# Mutating a minibinder against a CER1-like C-terminal domain

The target is the very-long-chain aldehyde decarbonylase CER1-like C-terminal domain-containing protein from Pentapetalae.

Target sequence: MKKGEKLNRNGELFIRRNPRVNVKLVDGSSLVIAVVLNNIPRGTTQVVFRGNFNKVAAYLALTLCQKGIQVAISQEDDHVMLKSKLKSTNGHDKLVISKTYSQKTWLVGDGLSEEEQLKASKGTHIIPYSQFPPKKVRKDCFYYTTPSMLAPKHLQNVDSCENWLPRRVMSAWRIAGIVHGIERWNVNECGNEIFNIDKVWEASLRHGFTPLMKSFT

Starting 90-residue binder: GRRRRRRQASWMLEGLEQAKQLGKRAIPVIPYNDVARLVEEMAKDRGDFREFLEEVAERLPEVFSDRREAAIMFSEVAIFFEAVYEELEE

The target site includes an N-terminal stretch around Leu7 and Phe14, a strand from Lys24 to Val26, a loop around Leu155 and a helix from Trp173 to Ile182. All structures and binding changes here come from computer prediction, with none measured in the lab.

Each design mutates the running best, initially the starting binder, and is compared with it. Mutations carry forward only when a design becomes the new running best.

## Glutamine in place of Arg37

Binder Arg37, in helix 2, rests against target Phe132. How does glutamine here change affinity for the target?

Result: It probably lowers it. No reliable pose emerges. Arginine's long, charged side chain may suit the aromatic ring better than a shorter, neutral one.

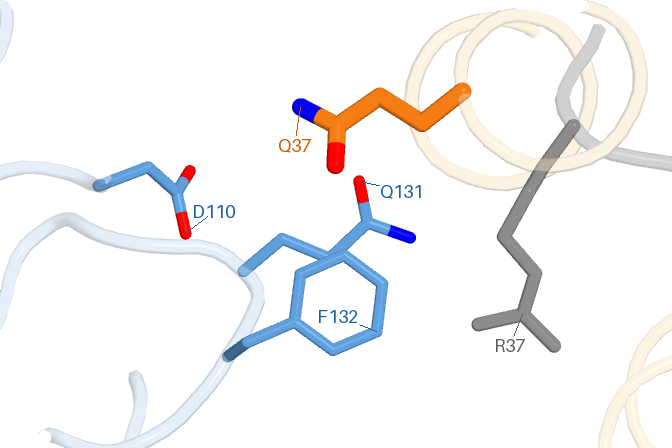
Glutamine in place of Arg37 near target Gln131 and Phe132, with the old side chain gray, the new one orange and target residues blue. These views use one predicted model apiece and draw its polar contacts as dashes; a bond that most other predictions lack is treated as absent in the text.

## Leucine in place of Ala19, phenylalanine in place of Ala26

Binder Ala19, in helix 1, touches target Ile178, and binder Ala26, in the following loop, touches target Ile182. Gain, loss or no change from enlarging both?

Result: A large predicted loss. The binder has no dependable placement. Either larger side chain could crowd the target helix.

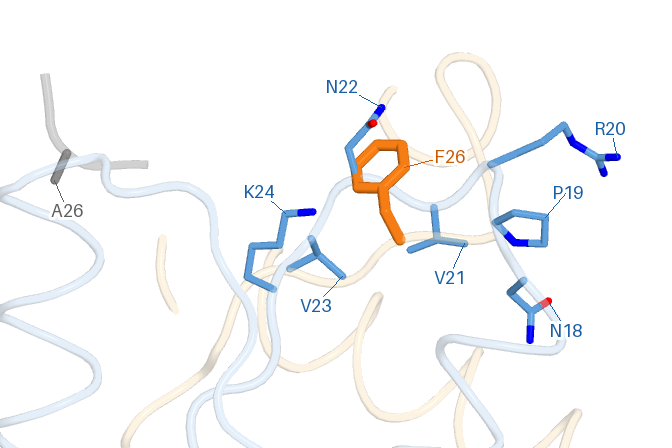
Phenylalanine in place of Ala26, overlaid on the earlier pose, near target Asn18 to Lys24.

## Isoleucine in place of Leu22, tyrosine in place of Ile27

In helix 1, binder Leu22 nestles among target His154, Leu155, Ile182 and Phe209. Binder loop residue Ile27 touches target Gly181, Arg184 and Asn186. Can this pair be regarded as beneficial for engaging the target?

Result: No, it is predicted to be inconsequential. Ile22 trades target His154 for His207. Tyr27 keeps a backbone hydrogen bond to target Gly181 and reaches Asn22 and Lys24, while binder Arg25 and Ile79 lose contacts. Gains and losses may cancel.

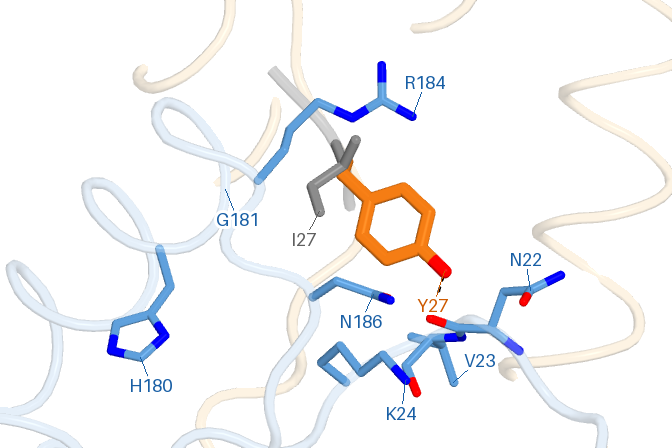
Tyrosine in place of Ile27 near target Asn22, Lys24, Gly181 and Arg184.

## Phenylalanine in place of Pro31

Pro31, in the binder's strand, only grazes target Val26. How does phenylalanine here change affinity?

Result: It probably lowers it sharply. The complex is too uncertain for its contacts to explain why.

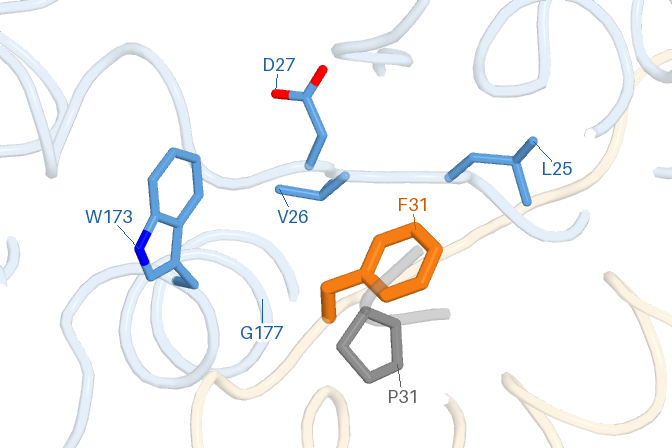
Phenylalanine in place of Pro31, overlaid on the earlier pose, near target Val26, Trp173 and Gly177.

## Phenylalanine in place of Tyr32, leucine in place of Ile79

Binder Tyr32, in helix 2, hydrogen-bonds to the backbone of target Leu7 and Gly11 and touches Asn10 and Leu25. Binder Ile79, in helix 4, meets target Val21. Gain, loss or no change from these mutations?

Result: A predicted gain, making this the running best. Phe32 lies against target Asn10, Gly11 and Asp27 and retains a backbone bond with Val26. Leu79 turns to target Phe14. Better hydrophobic packing may outweigh the lost hydroxyl bonds, though neither mutation can be credited alone.

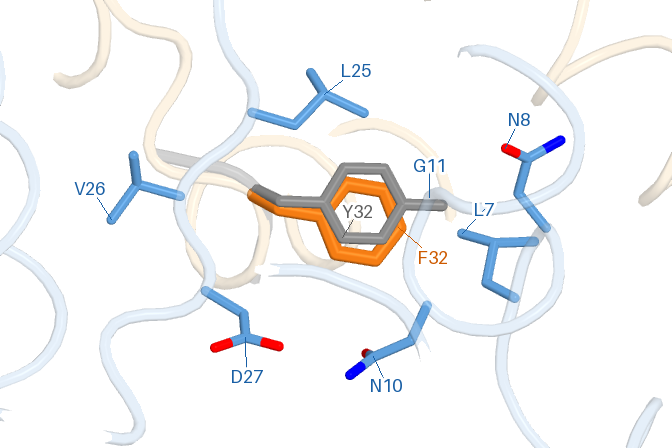
Phenylalanine in place of Tyr32 near target Asn10, Gly11, Val26 and Asp27.

## Glutamine in place of Ile30, aspartate in place of Asn33

Binder Ile30 pairs its backbone with the target strand and covers target Val23 and Leu25. Binder Asn33, in helix 2, hydrogen-bonds to target Gln131 and the Asp27 backbone and touches Trp173. Is this pair beneficial for engagement?

Result: No, it is predicted to be strongly detrimental. No trustworthy pose remains. Glutamine may suit the hydrophobic patch poorly, or aspartate may repel target Asp27.

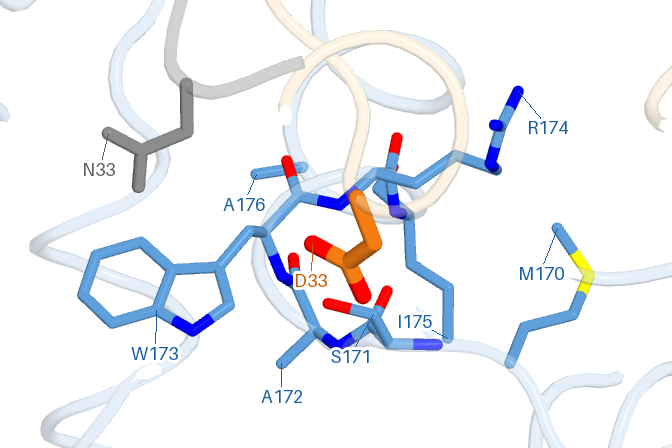
Aspartate in place of Asn33, overlaid on the earlier pose, near target Met170 to Ala176.

## Alanine in place of Leu22

Binder Leu22 now contacts target Leu155, Ile182 and Phe209. How does alanine here change affinity?

Result: It probably lowers it greatly. Ala22 makes no lasting contact, and binder Ala19 and Gln21 lose packing too. A methyl group seems too small to anchor helix 1 in this hydrophobic pocket.

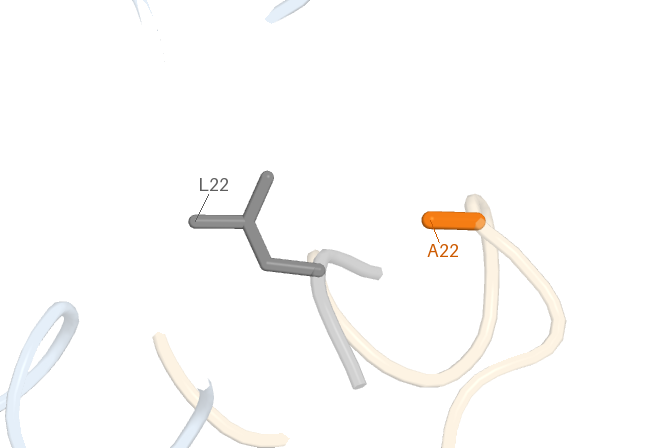
Alanine in place of Leu22, with the earlier binder overlaid on the new pose.

## Tyrosine in place of Ala26, isoleucine in place of Glu76

Binder Ala26 now touches target Gly181. Binder Glu76, in helix 4, lies along target Val21 to Val23, hydrogen-bonding to the Asn22 and Val23 backbone. Gain, loss or no change from this pair?

Result: A large predicted loss. The pose is unresolved. Isoleucine cannot make glutamate's side-chain hydrogen bonds, and a ring at position 26 may again be too bulky.

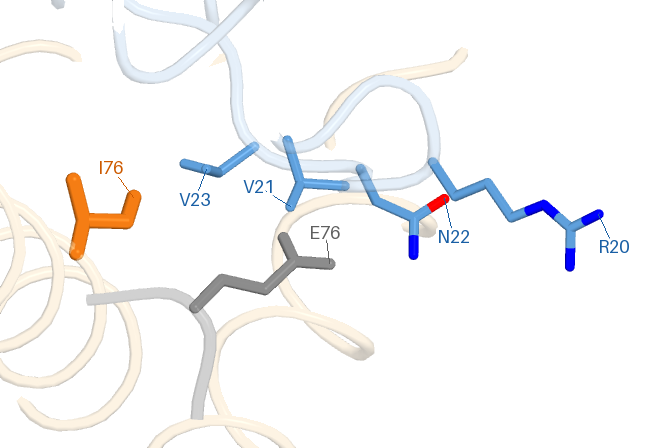
Isoleucine in place of Glu76, overlaid on the earlier pose, near target Arg20 to Val23.

## Asparagine in place of Pro28

Binder loop residue Pro28 brushes target Val23 and Lys24. Can asparagine here be regarded as beneficial?

Result: No, it is predicted to make little difference. Asn28 hydrogen-bonds to the backbone of target Asn22 and Lys24, while binder Arg25 exchanges its bond to target Arg184 for packing. Losing proline's rigidity may offset the new bonds.

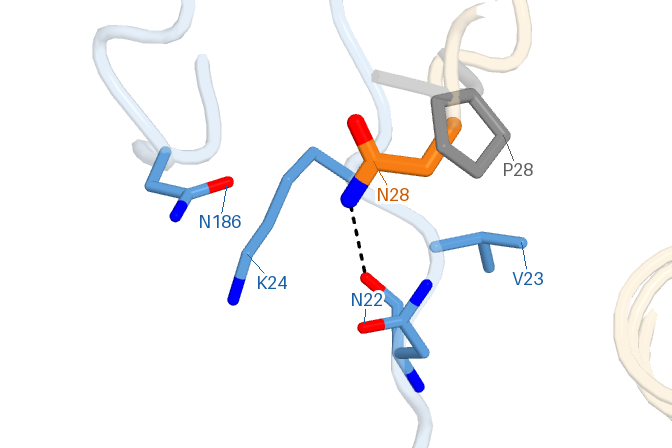
Asparagine in place of Pro28 near target Asn22 to Lys24.

## Tyrosine in place of Phe80

Binder Phe80, in helix 4, sits against target Phe14 and Leu25. How does adding a hydroxyl change affinity?

Result: It probably lowers it sharply. No convincing complex forms. The hydroxyl may lack room or a polar partner in this greasy patch.

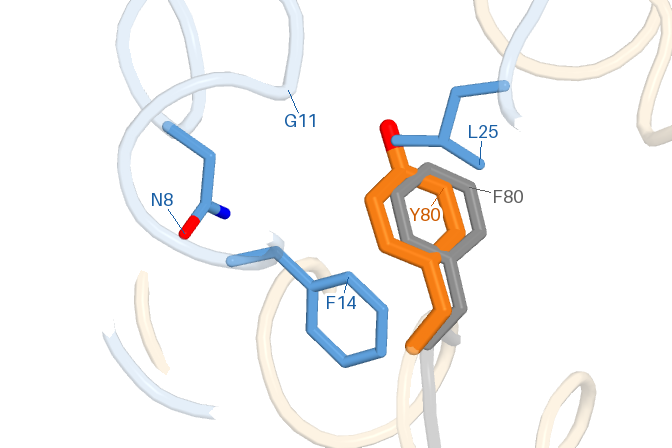
Tyrosine in place of Phe80 near target Gly11, Phe14 and Leu25.

## Glutamine in place of Arg25, phenylalanine in place of Glu76

Binder loop residue Arg25 makes a backbone hydrogen bond to target Arg184, and binder Glu76 bonds to target Asn22 and Val23. Gain, loss or no change from replacing both?

Result: A large predicted loss. The binder's position is uncertain. Losing glutamate's hydrogen bonds may contribute, but the two effects cannot be separated.

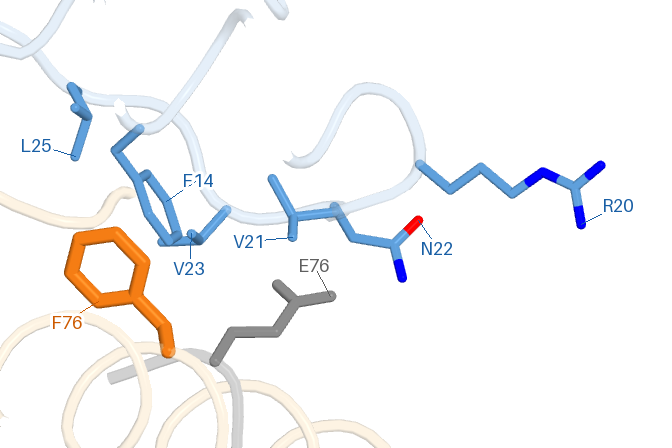
Phenylalanine in place of Glu76, overlaid on the earlier pose, near target Phe14 and Val21 to Val23.

## Phenylalanine in place of Pro31, alongside Phe32 and Leu79

Binder Pro31 still only skims target Val26. Is phenylalanine here beneficial in the running best?

Result: Yes, it is predicted to be strongly beneficial, and this becomes the running best. Phe31 lies against target Arg174, Gly177 and Ile178. Binder Glu14 also reaches target Arg174, while binder Val29 leaves target His180. The ring probably fills space that proline left empty. Its opposite effect earlier suggests dependence on Phe32, Leu79 or both, for reasons the contacts do not reveal.

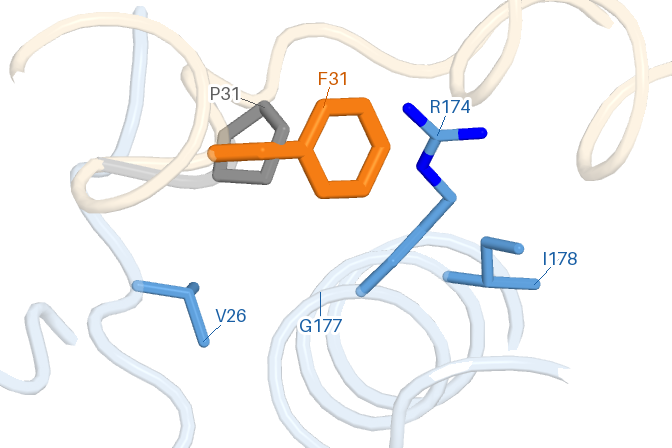
Phenylalanine in place of Pro31 near target Arg174, Gly177 and Ile178.

## Alanine in place of Gly15, glutamate in place of Ala83

Binder Gly15, in helix 1, lightly touches target Arg174 and Ile178. Binder Ala83, in helix 4, grazes target Phe14. How do these mutations change affinity?

Result: They probably lower it greatly. No pose is well supported. An added methyl may crowd the target helix, or glutamate's charge may suit the aromatic surface poorly.

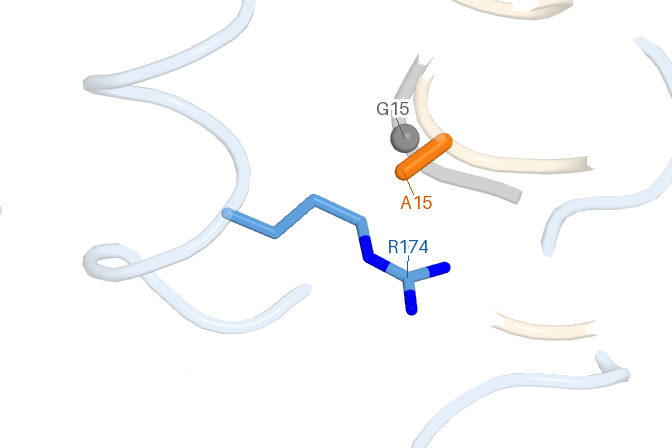
Alanine in place of Gly15 near target Arg174.

## Aspartate in place of Val29

Val29, in the binder's strand, contacts target Val26 and Gly177. Gain, loss or no change from aspartate?

Result: A large predicted loss. The binder finds no reliable placement. Burying a charge here is probably costly, and aspartate also favors strands less than valine does.

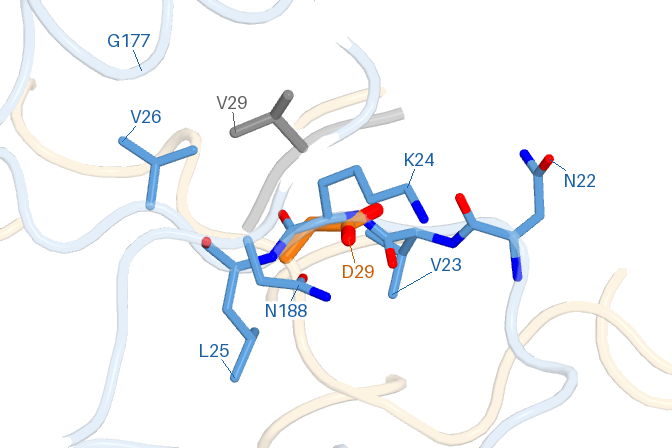
Aspartate in place of Val29, overlaid on the earlier pose, near target Val26 and Gly177.

## Leucine in place of Glu87

Binder Glu87, late in helix 4, touches target Leu7 and Asn8 and hydrogen-bonds to the Asn8 backbone. Is leucine here beneficial?

Result: No, it is predicted to be strongly detrimental. Leu87 meets target Asn10 instead, and binder Val84 and Leu88 lose contacts. Salt bridges appear from binder Glu40 and Glu90 to target Lys3 and Lys6, respectively, but apparently cannot compensate. Glutamate's hydrogen bond probably keeps this region aligned.

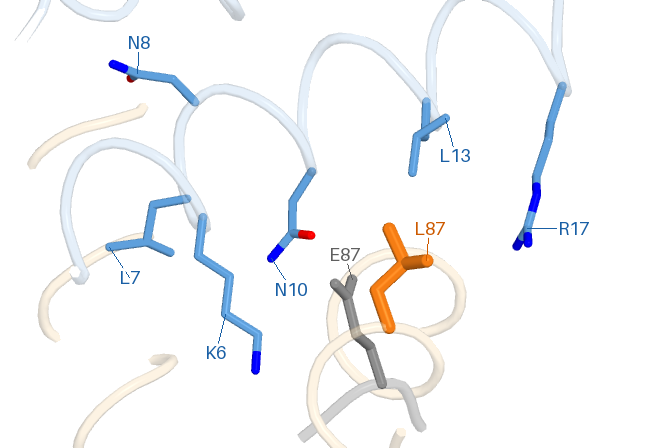
Leucine in place of Glu87 near target Leu7, Asn8 and Asn10.

## Arginine in place of Gln21

Binder Gln21, in helix 1, rests on target Leu155 and Gln156 and hydrogen-bonds to the Gln156 backbone. How does arginine change affinity?

Result: It probably lowers it. Arg21 only brushes that loop, suggesting that the shorter amide fits its backbone better.

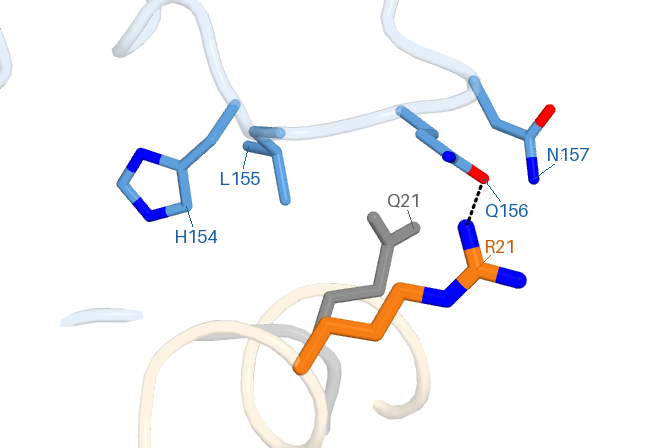
Arginine in place of Gln21 near target His154 to Asn157.

## Glycine in place of Arg37, tyrosine in place of Glu76

Binder Arg37 leans on target Phe132, and binder Glu76 bonds to the backbone of target Asn22 and Val23. Gain, loss or no change from this pair?

Result: A predicted loss. Gly37 has no persistent contact. Tyr76 touches target Val21 and Val23 but lacks the hydrogen bonds. Either change could be responsible.

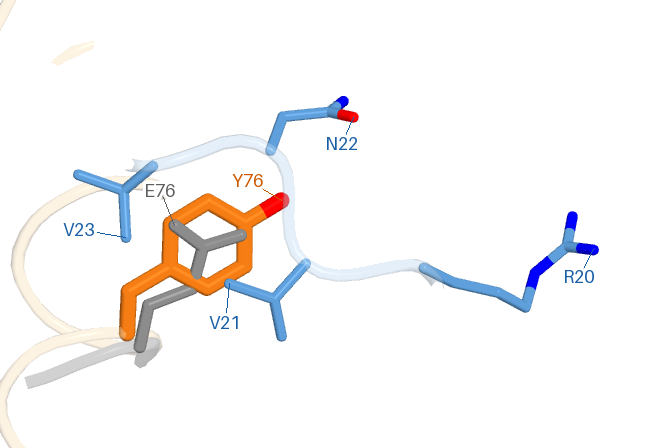
Tyrosine in place of Glu76 near target Arg20 to Val23.

## What this target wants from a binder

The best design carries Phe31, Phe32 and Leu79. It has a confidently modelled interface and is predicted to bind far better than the start.

Final sequence: GRRRRRRQASWMLEGLEQAKQLGKRAIPVIFFNDVARLVEEMAKDRGDFREFLEEVAERLPEVFSDRREAAIMFSEVALFFEAVYEELEE

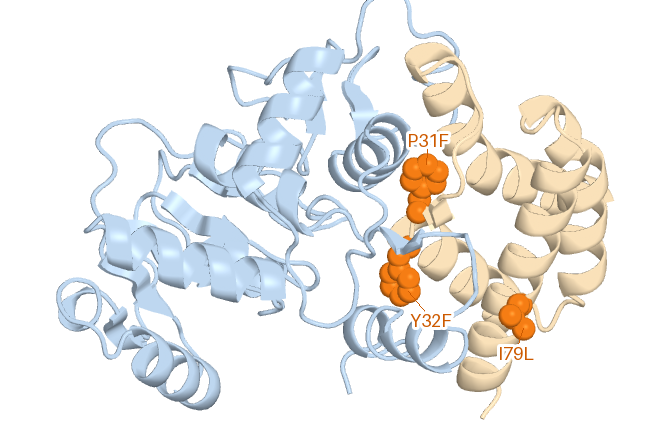
The final complex, with the target pale blue, the binder pale orange and the mutated side chains as orange spheres.

The predictions favor a hydrophobic binder strand paired with target Lys24 to Val26, carrying Val29 and Ile30. Phe31 against the target helix is favored when Phe32 and Leu79 are present. On either side, binder position 22 wants a large aliphatic side chain for the target's Leu155, Ile182 and Phe209 pocket, and position 80 wants phenylalanine against target Phe14 and Leu25.

Around this core, the predictions favor keeping binder Gln21 and Glu87 for hydrogen bonds to the target backbone, and Arg37 against target Phe132. Binder Glu76 and Asn33, and small residues at 15, 19, 26 and 83, also look worth keeping, although these, like Ile30, were changed only in pairs.

The changes to avoid, by these predictions, are adding charge or polarity to the hydrophobic contacts, shrinking the anchor at position 22, and replacing side chains that bond to the target backbone at positions 21 and 87.